# Sequence variants of a minibinder against a RelE/StbE family toxin

The target was a bacterial addiction module toxin of the RelE/StbE family.

Target sequence: MRIIAKKTLREFWEIHADCEEQLKAWYRETEKSNFQSINQLKESYPSASILKENRIFYNIKGNTYRLIVKFNFEFQIGWIRFIGTHSEYDKINANEI

Starting binder sequence: SKDKKLLKKLKKLQKKLLKELKKAKSPEEFVDIMDNSSFFAEASVILHALNKKSKKIAFKMMRKFYDKIDKIVNAIGGDPDVDKYFQ

Folding the sequences together gives this model.
Amino acid sequence: MRIIAKKTLREFWEIHADCEEQLKAWYRETEKSNFQSINQLKESYPSASILKENRIFYNIKGNTYRLIVKFNFEFQIGWIRFIGTHSEYDKINANEI
Amino acid sequence: SKDKKLLKKLKKLQKKLLKELKKAKSPEEFVDIMDNSSFFAEASVILHALNKKSKKIAFKMMRKFYDKIDKIVNAIGGDPDVDKYFQ
């Protein structure tokens, strides 16, 4: 799948260096995958949470960081809607991003 | 042919979205333009109307389109070698 954008991940771990390796690993695994549905993605990532409108919520480095990605499975593309700390996530409405 | 017109329409839709994306001044604005665009809904209609041979052409067009999208977003803020950090 194509993930937009690598730059967003790079900028985040420049500030939060402790998530760099897990974000890189997540990116590599997701980019080489070809999930056709949320159900297939959930089978590969059982701990991921499903949000409305094909958005997936991931925990990075335990509960320290939160990642929200919106997918279009037909076109095999995802874009990063949110990456931040747990406390930053608690201040947003995840269904509105 | 019908499919040739549909592929031409797909290209026009791609160019329209790329033009809008080039106006983005931040990764957040870039993603908002992507998310608010009707491109994927319109492209889906085209893709479903294409025959098997023309779908193969459309998928090649989409791969090239994604490469252009990556170049535009990576140019925001001037990081010349972002791919290096993902290898």

All structures, and the effect of every swap, were inferred from computational predictions rather than measured.

## Round 1

Swapping binder tyrosine 66 to leucine and asparagine 74 to aspartate was predicted to be beneficial. Leu66 still lay against target Arg2 and Ile77 but lost the hydrogen bond to the target's Phe75 backbone. Asp74 formed a salt bridge with target Lys6 and a backbone hydrogen bond to Lys7, which may have compensated. Both swaps entered the running best.

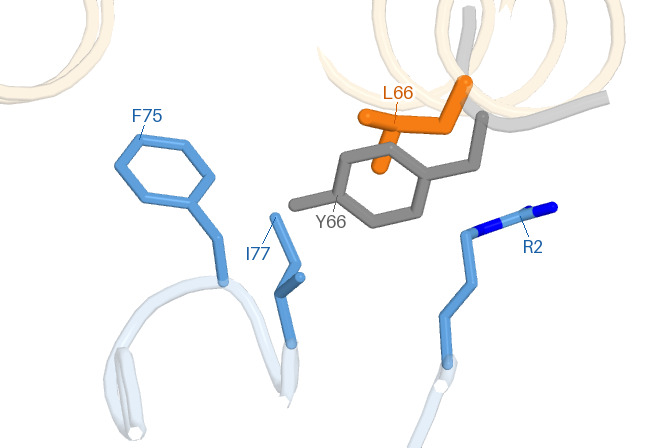
Tyrosine 66 to leucine near target Arg2, Phe75 and Ile77, with the old side chain gray, the new one orange and target residues blue. In every panel, a dashed line is a polar contact in that particular model; the text counts only contacts that most of the models share.

## Round 2

With phenylalanine 40 changed to isoleucine and alanine 75 to tryptophan, the binder scored far below the running best. No reliable complex was modelled. Binder Phe40 had rested against target Phe75, Ile77 and Trp79, a hydrophobic patch that isoleucine may cover poorly, although the added tryptophan near target Lys7 could also have interfered.

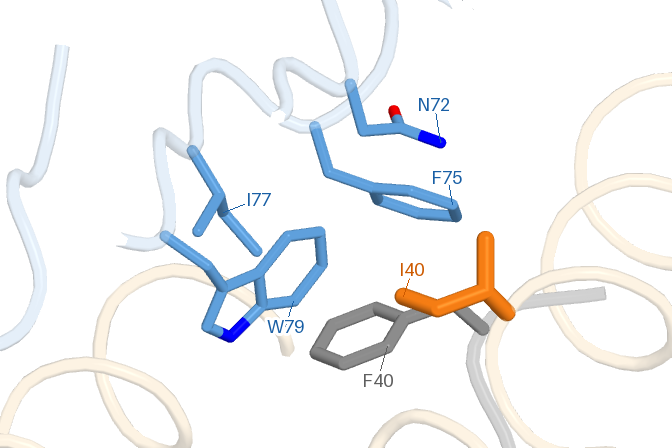
Phenylalanine 40 to isoleucine, with target Phe75, Ile77 and Trp79.

## Round 3

Changing asparagine 36 to lysine and aspartate 74 back to asparagine was expected to enhance affinity, and both swaps were kept. Binder position 36 made no consistent target contact before or after. Asn74 gave up the salt bridge but hydrogen-bonded to the backbone of target Lys6 and Lys7, suggesting that a neutral amide sufficed there.

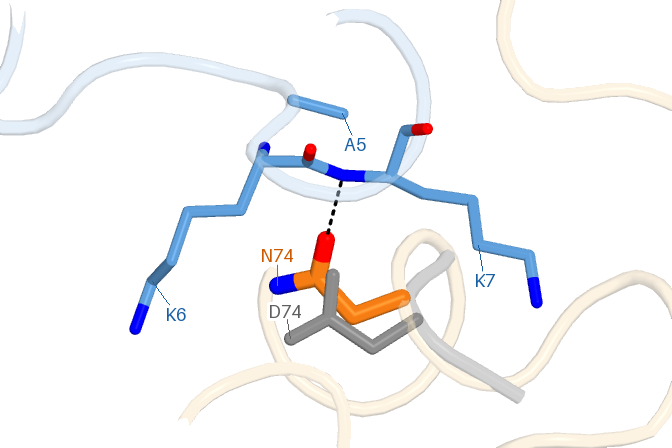
Aspartate 74 to asparagine, beside target Ala5, Lys6 and Lys7.

## Round 4

Predicted binding was weaker than for the running best after swapping leucine 66 to phenylalanine, aspartate 70 to glutamine and glycine 77 to asparagine. Binder Phe66 reached target Phe75, while binder position 77 still only grazed target Lys7. Neutral Gln70 lost the salt bridge to target Arg2, a plausible cost, and binder Asn74 lost its hydrogen bonds to the target backbone.

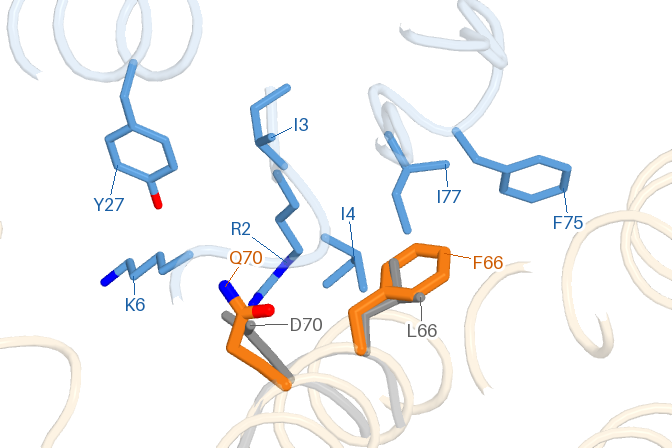
Leucine 66 to phenylalanine and aspartate 70 to glutamine, near target Arg2, Ile4, Phe75 and Ile77.

## Round 5

Together, proline 27 to alanine, aspartate 32 to phenylalanine and aspartate 70 to leucine were predicted to be strongly deleterious. The binder could not be placed with confidence. Its Pro27 had touched target Lys7, and its Asp32 and Asp70 had paired with target Arg81 and Arg2, respectively. Hydrophobic replacements cannot balance those positive charges, which may explain the decline.

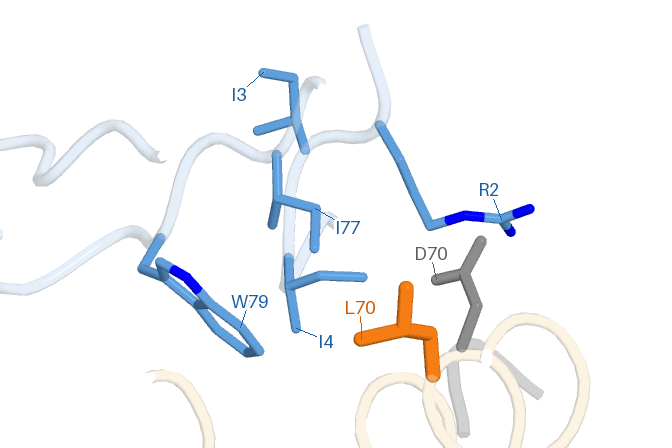
Aspartate 70 to leucine, with target Arg2, Ile3 and Ile4.

## Round 6

A variant combining serine 44 to asparagine, aspartate 79 to tyrosine and aspartate 83 to glutamate fell far below the running best. Binder Ser44 had hydrogen-bonded to target Glu74, Asp79 had brushed target Lys7, and Asp83 had paired with target Lys6. Without a dependable model of the new complex, the cause remained unresolved.

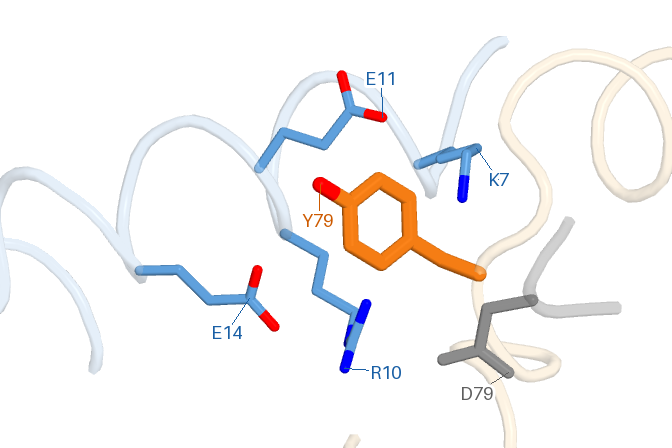
Aspartate 79 to tyrosine, near target Lys7, Arg10, Glu11 and Glu14.

## Round 7

Swapping methionine 61 to lysine and leucine 66 to tyrosine was expected to reduce affinity sharply. Binder Tyr66 regained its hydrogen bond to the target's Phe75 backbone, while position 61 had no stable target contact with either residue. Elsewhere, some packing against target Ile4 and Lys70 disappeared. The contacts did not readily explain so large a drop, and Lys61 may have disturbed the binder's own fold.

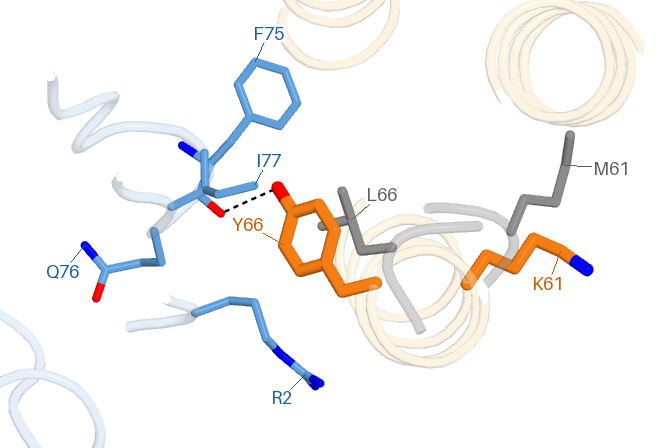
Leucine 66 to tyrosine and methionine 61 to lysine, with target Arg2, Phe75 and Ile77.

## Round 8

Alanine 58 to leucine, leucine 66 to tyrosine and isoleucine 69 to methionine gave stronger predicted binding, and all were carried forward. Binder Tyr66 hydrogen-bonded to target Arg2 and the Phe75 backbone, whereas Leu58 and Met69 only skimmed target Phe75 and Ile77. Binder Leu47 and His48 also engaged target Glu74, and Phe59 met target Phe75. Since Tyr66 also featured in round 7, its context probably mattered, with the hydrophobic swaps perhaps adjusting how the helices sat.

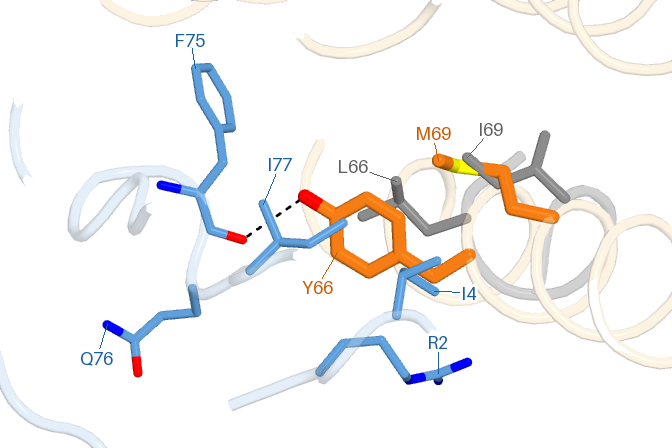
Leucine 66 to tyrosine and isoleucine 69 to methionine, near target Arg2, Ile4, Phe75 and Ile77.

## Round 9

Against the new running best, aspartate 32 to serine with phenylalanine 86 to leucine was predicted to be highly deleterious. Binder Ser32 lost the salt bridge to target Arg81, although binder Asp35 took up that pairing. Leu86 retained contact with target Lys6, Trp13 and Tyr27 but not Leu9, suggesting that it underfilled this largely hydrophobic site.

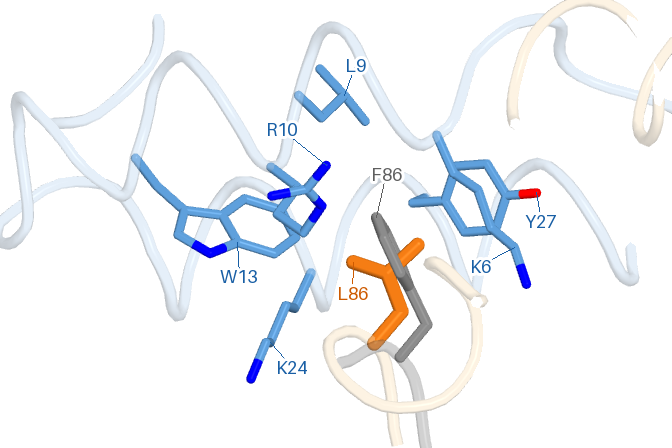
Phenylalanine 86 to leucine, among target Lys6, Leu9, Trp13 and Tyr27.

## Round 10

The binder scored below the running best when glycine 77 was changed to tyrosine and glutamine 87 to aspartate. Tyr77 lay against target Lys7, Thr8 and Glu11 and hydrogen-bonded to Thr8, while Asp87 lost a marginal contact with target Arg28. Binder Asn74 and Ile76 lost their hydrogen bonds to target Lys7, so the loop may have depended on glycine's flexibility.

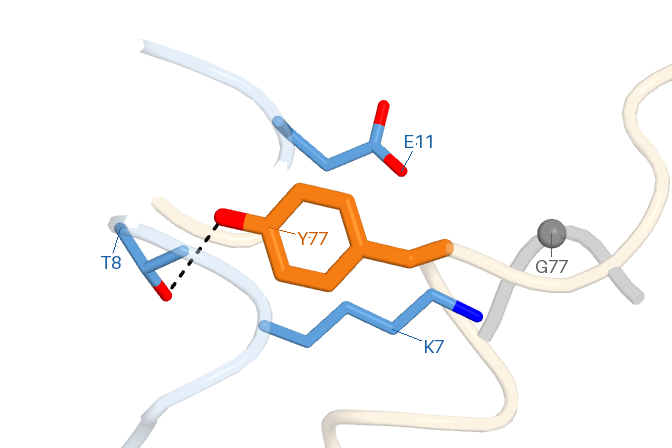
Glycine 77 to tyrosine, beside target Lys7, Thr8 and Glu11.

## Round 11

Reduced affinity was expected from aspartate 35 to serine combined with asparagine 74 to aspartate. Binder Asp35 had formed a salt bridge with target Lys70 and a hydrogen bond to Trp79. The shorter, neutral serine only hydrogen-bonded to target Arg81, probably a poor exchange. Asp74 made a backbone hydrogen bond to target Lys7, without the salt bridge seen in round 1.

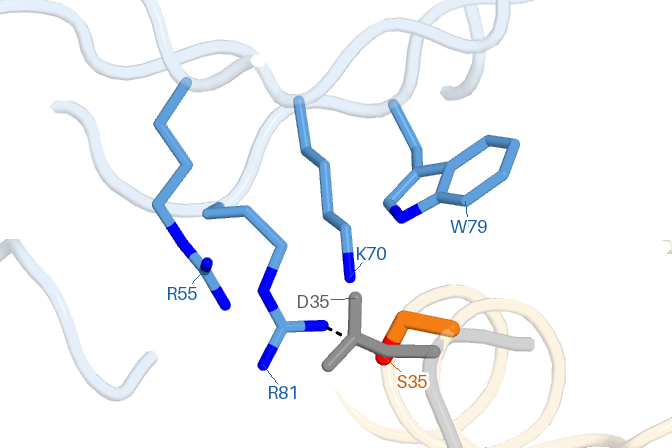
Aspartate 35 to serine, with target Lys70, Trp79 and Arg81.

## Round 12

Predicted binding was much weaker with leucine 58 changed to phenylalanine and asparagine 74 to aspartate. Binder Phe58 settled against target Phe75, but binder Phe59 lost that contact, and Tyr66 lost its backbone hydrogen bond to target Arg2. Asp74 behaved as in round 11. The larger ring may have displaced its neighbors, though neither swap was tested alone.

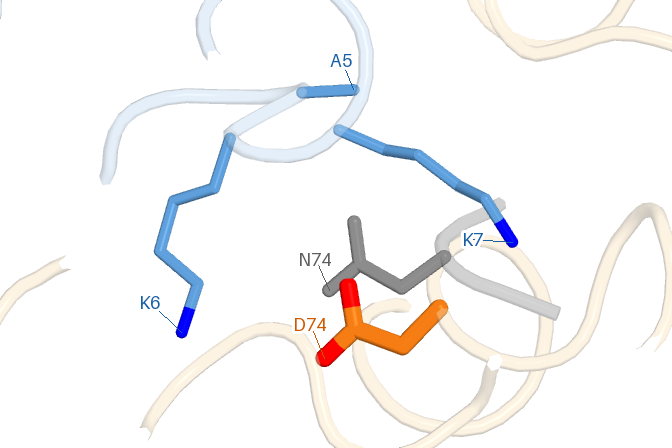
Asparagine 74 to aspartate, near target Ala5, Lys6 and Lys7.

## Round 13

Phenylalanine 40 to tyrosine, paired with phenylalanine 86 to asparagine, was predicted to be deleterious. Binder Tyr40 preserved the packing against target Phe75, Ile77 and Trp79. Small, polar Asn86 no longer reached target Leu9, Trp13 or Tyr27, making it the likelier cause. The salt bridge from binder Asp83 to target Lys6 also disappeared.

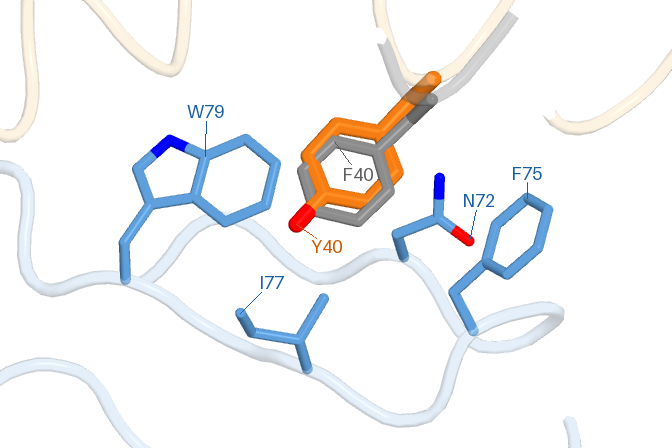
Phenylalanine 40 to tyrosine, with target Phe75, Ile77 and Trp79.

## Round 14

Swapping valine 73 to methionine and aspartate 83 to tryptophan left the design scoring far below the running best. Binder position 73 switched from target Ala5 to Ile4, and Trp83 touched target Thr8 instead of pairing with Lys6. The binder shifted, possibly to accommodate the added bulk, and its Asp32 separated from target Arg81.

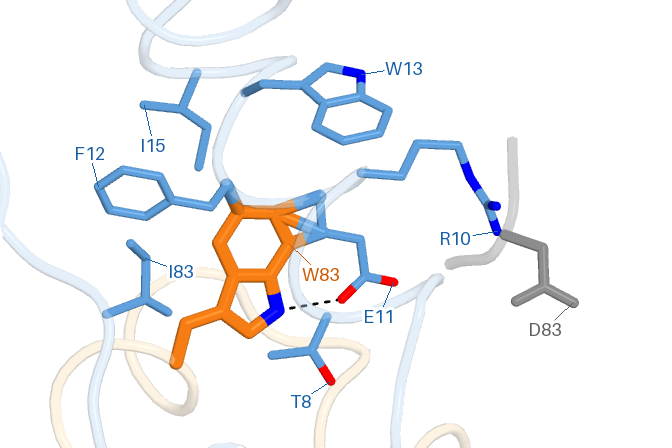
Aspartate 83 to tryptophan near target Thr8, Arg10 and Glu11, with the old binder superimposed on the new pose.

## Round 15

A large loss of affinity was predicted for serine 44 to lysine, valine 73 to aspartate and phenylalanine 86 to methionine. Binder Lys44 touched target Glu74 and Phe75 but lacked serine's hydrogen bond. Asp73 gained a hydrogen bond to the target's Lys6 backbone while placing a charge beside nonpolar Ala5. Met86, like leucine earlier, missed target Leu9. Any of these changes could have contributed.

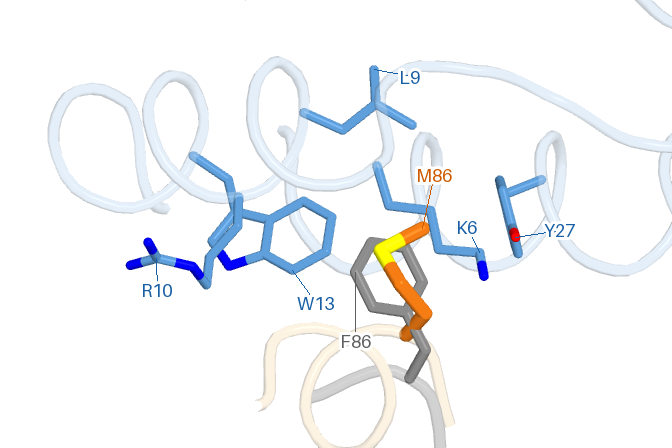
Phenylalanine 86 to methionine, among target Lys6, Leu9, Trp13 and Tyr27.

## Round 16

Changing methionine 34 to tyrosine, serine 44 to arginine and leucine 58 to arginine greatly weakened predicted binding. Binder Tyr34 hydrogen-bonded to target Trp79 but left Ile4, Arg44 formed a salt bridge with target Glu74, and Arg58 made no lasting target contact. The new polar bonds apparently could not offset the losses, which included binder Asp32's pairing with target Arg81 and Asp35's hydrogen bond to target Trp79.

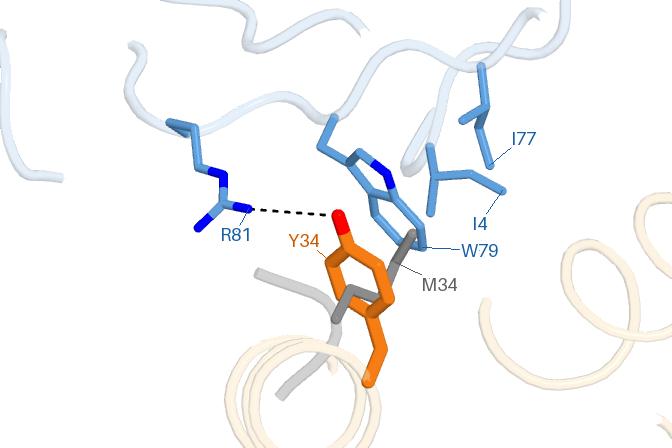
Methionine 34 to tyrosine, near target Ile4, Trp79 and Arg81.

## Final design and predicted preferences

The round 8 design was the best overall and scored far above the start. With positions 66 and 74 restored, it differed only by asparagine 36 to lysine, alanine 58 to leucine and isoleucine 69 to methionine. None made substantial target contact, so their combined benefit was probably indirect.

Final binder sequence: SKDKKLLKKLKKLQKKLLKELKKAKSPEEFVDIMDKSSFFAEASVILHALNKKSKKILFKMMRKFYDKMDKIVNAIGGDPDVDKYFQ

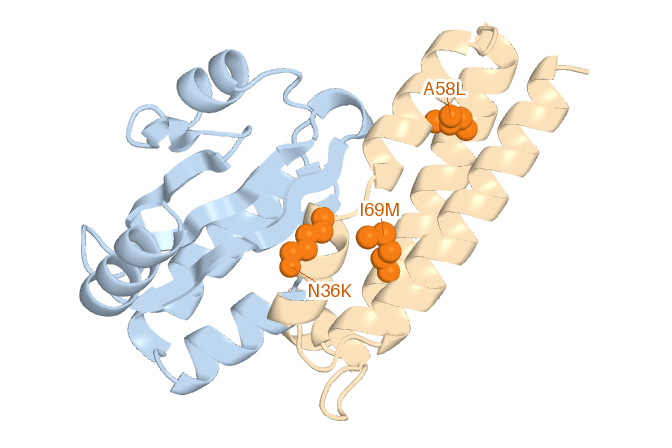
The final complex, with the target pale blue, the binder pale orange and side chains that differ from the start as orange spheres.

The predictions favored aromatic anchors on the binder: Phe40 against target Phe75, Ile77 and Trp79, and Phe86 against target Leu9, Trp13 and Tyr27. Around these they favored acidic side chains, with binder Asp32, Asp35 and Asp83 facing target Arg81, Lys70 and Lys6, respectively, and binder Asp67 and Asp70 facing target Arg2. Binder Ser44, Tyr66 and Asn74 supplied hydrogen bonds, although the preferences at 66 and 74 appeared to depend on context.

The predictions disfavored binder variants that removed paired acids, lost the ring at 40 or 86, enlarged Ser44 or Gly77, or put a charge at 58, 61 or 73. Because swaps always came in groups, each of these preferences is an inference. In general, adding new contacts tended to fare poorly when established ones were lost in the process.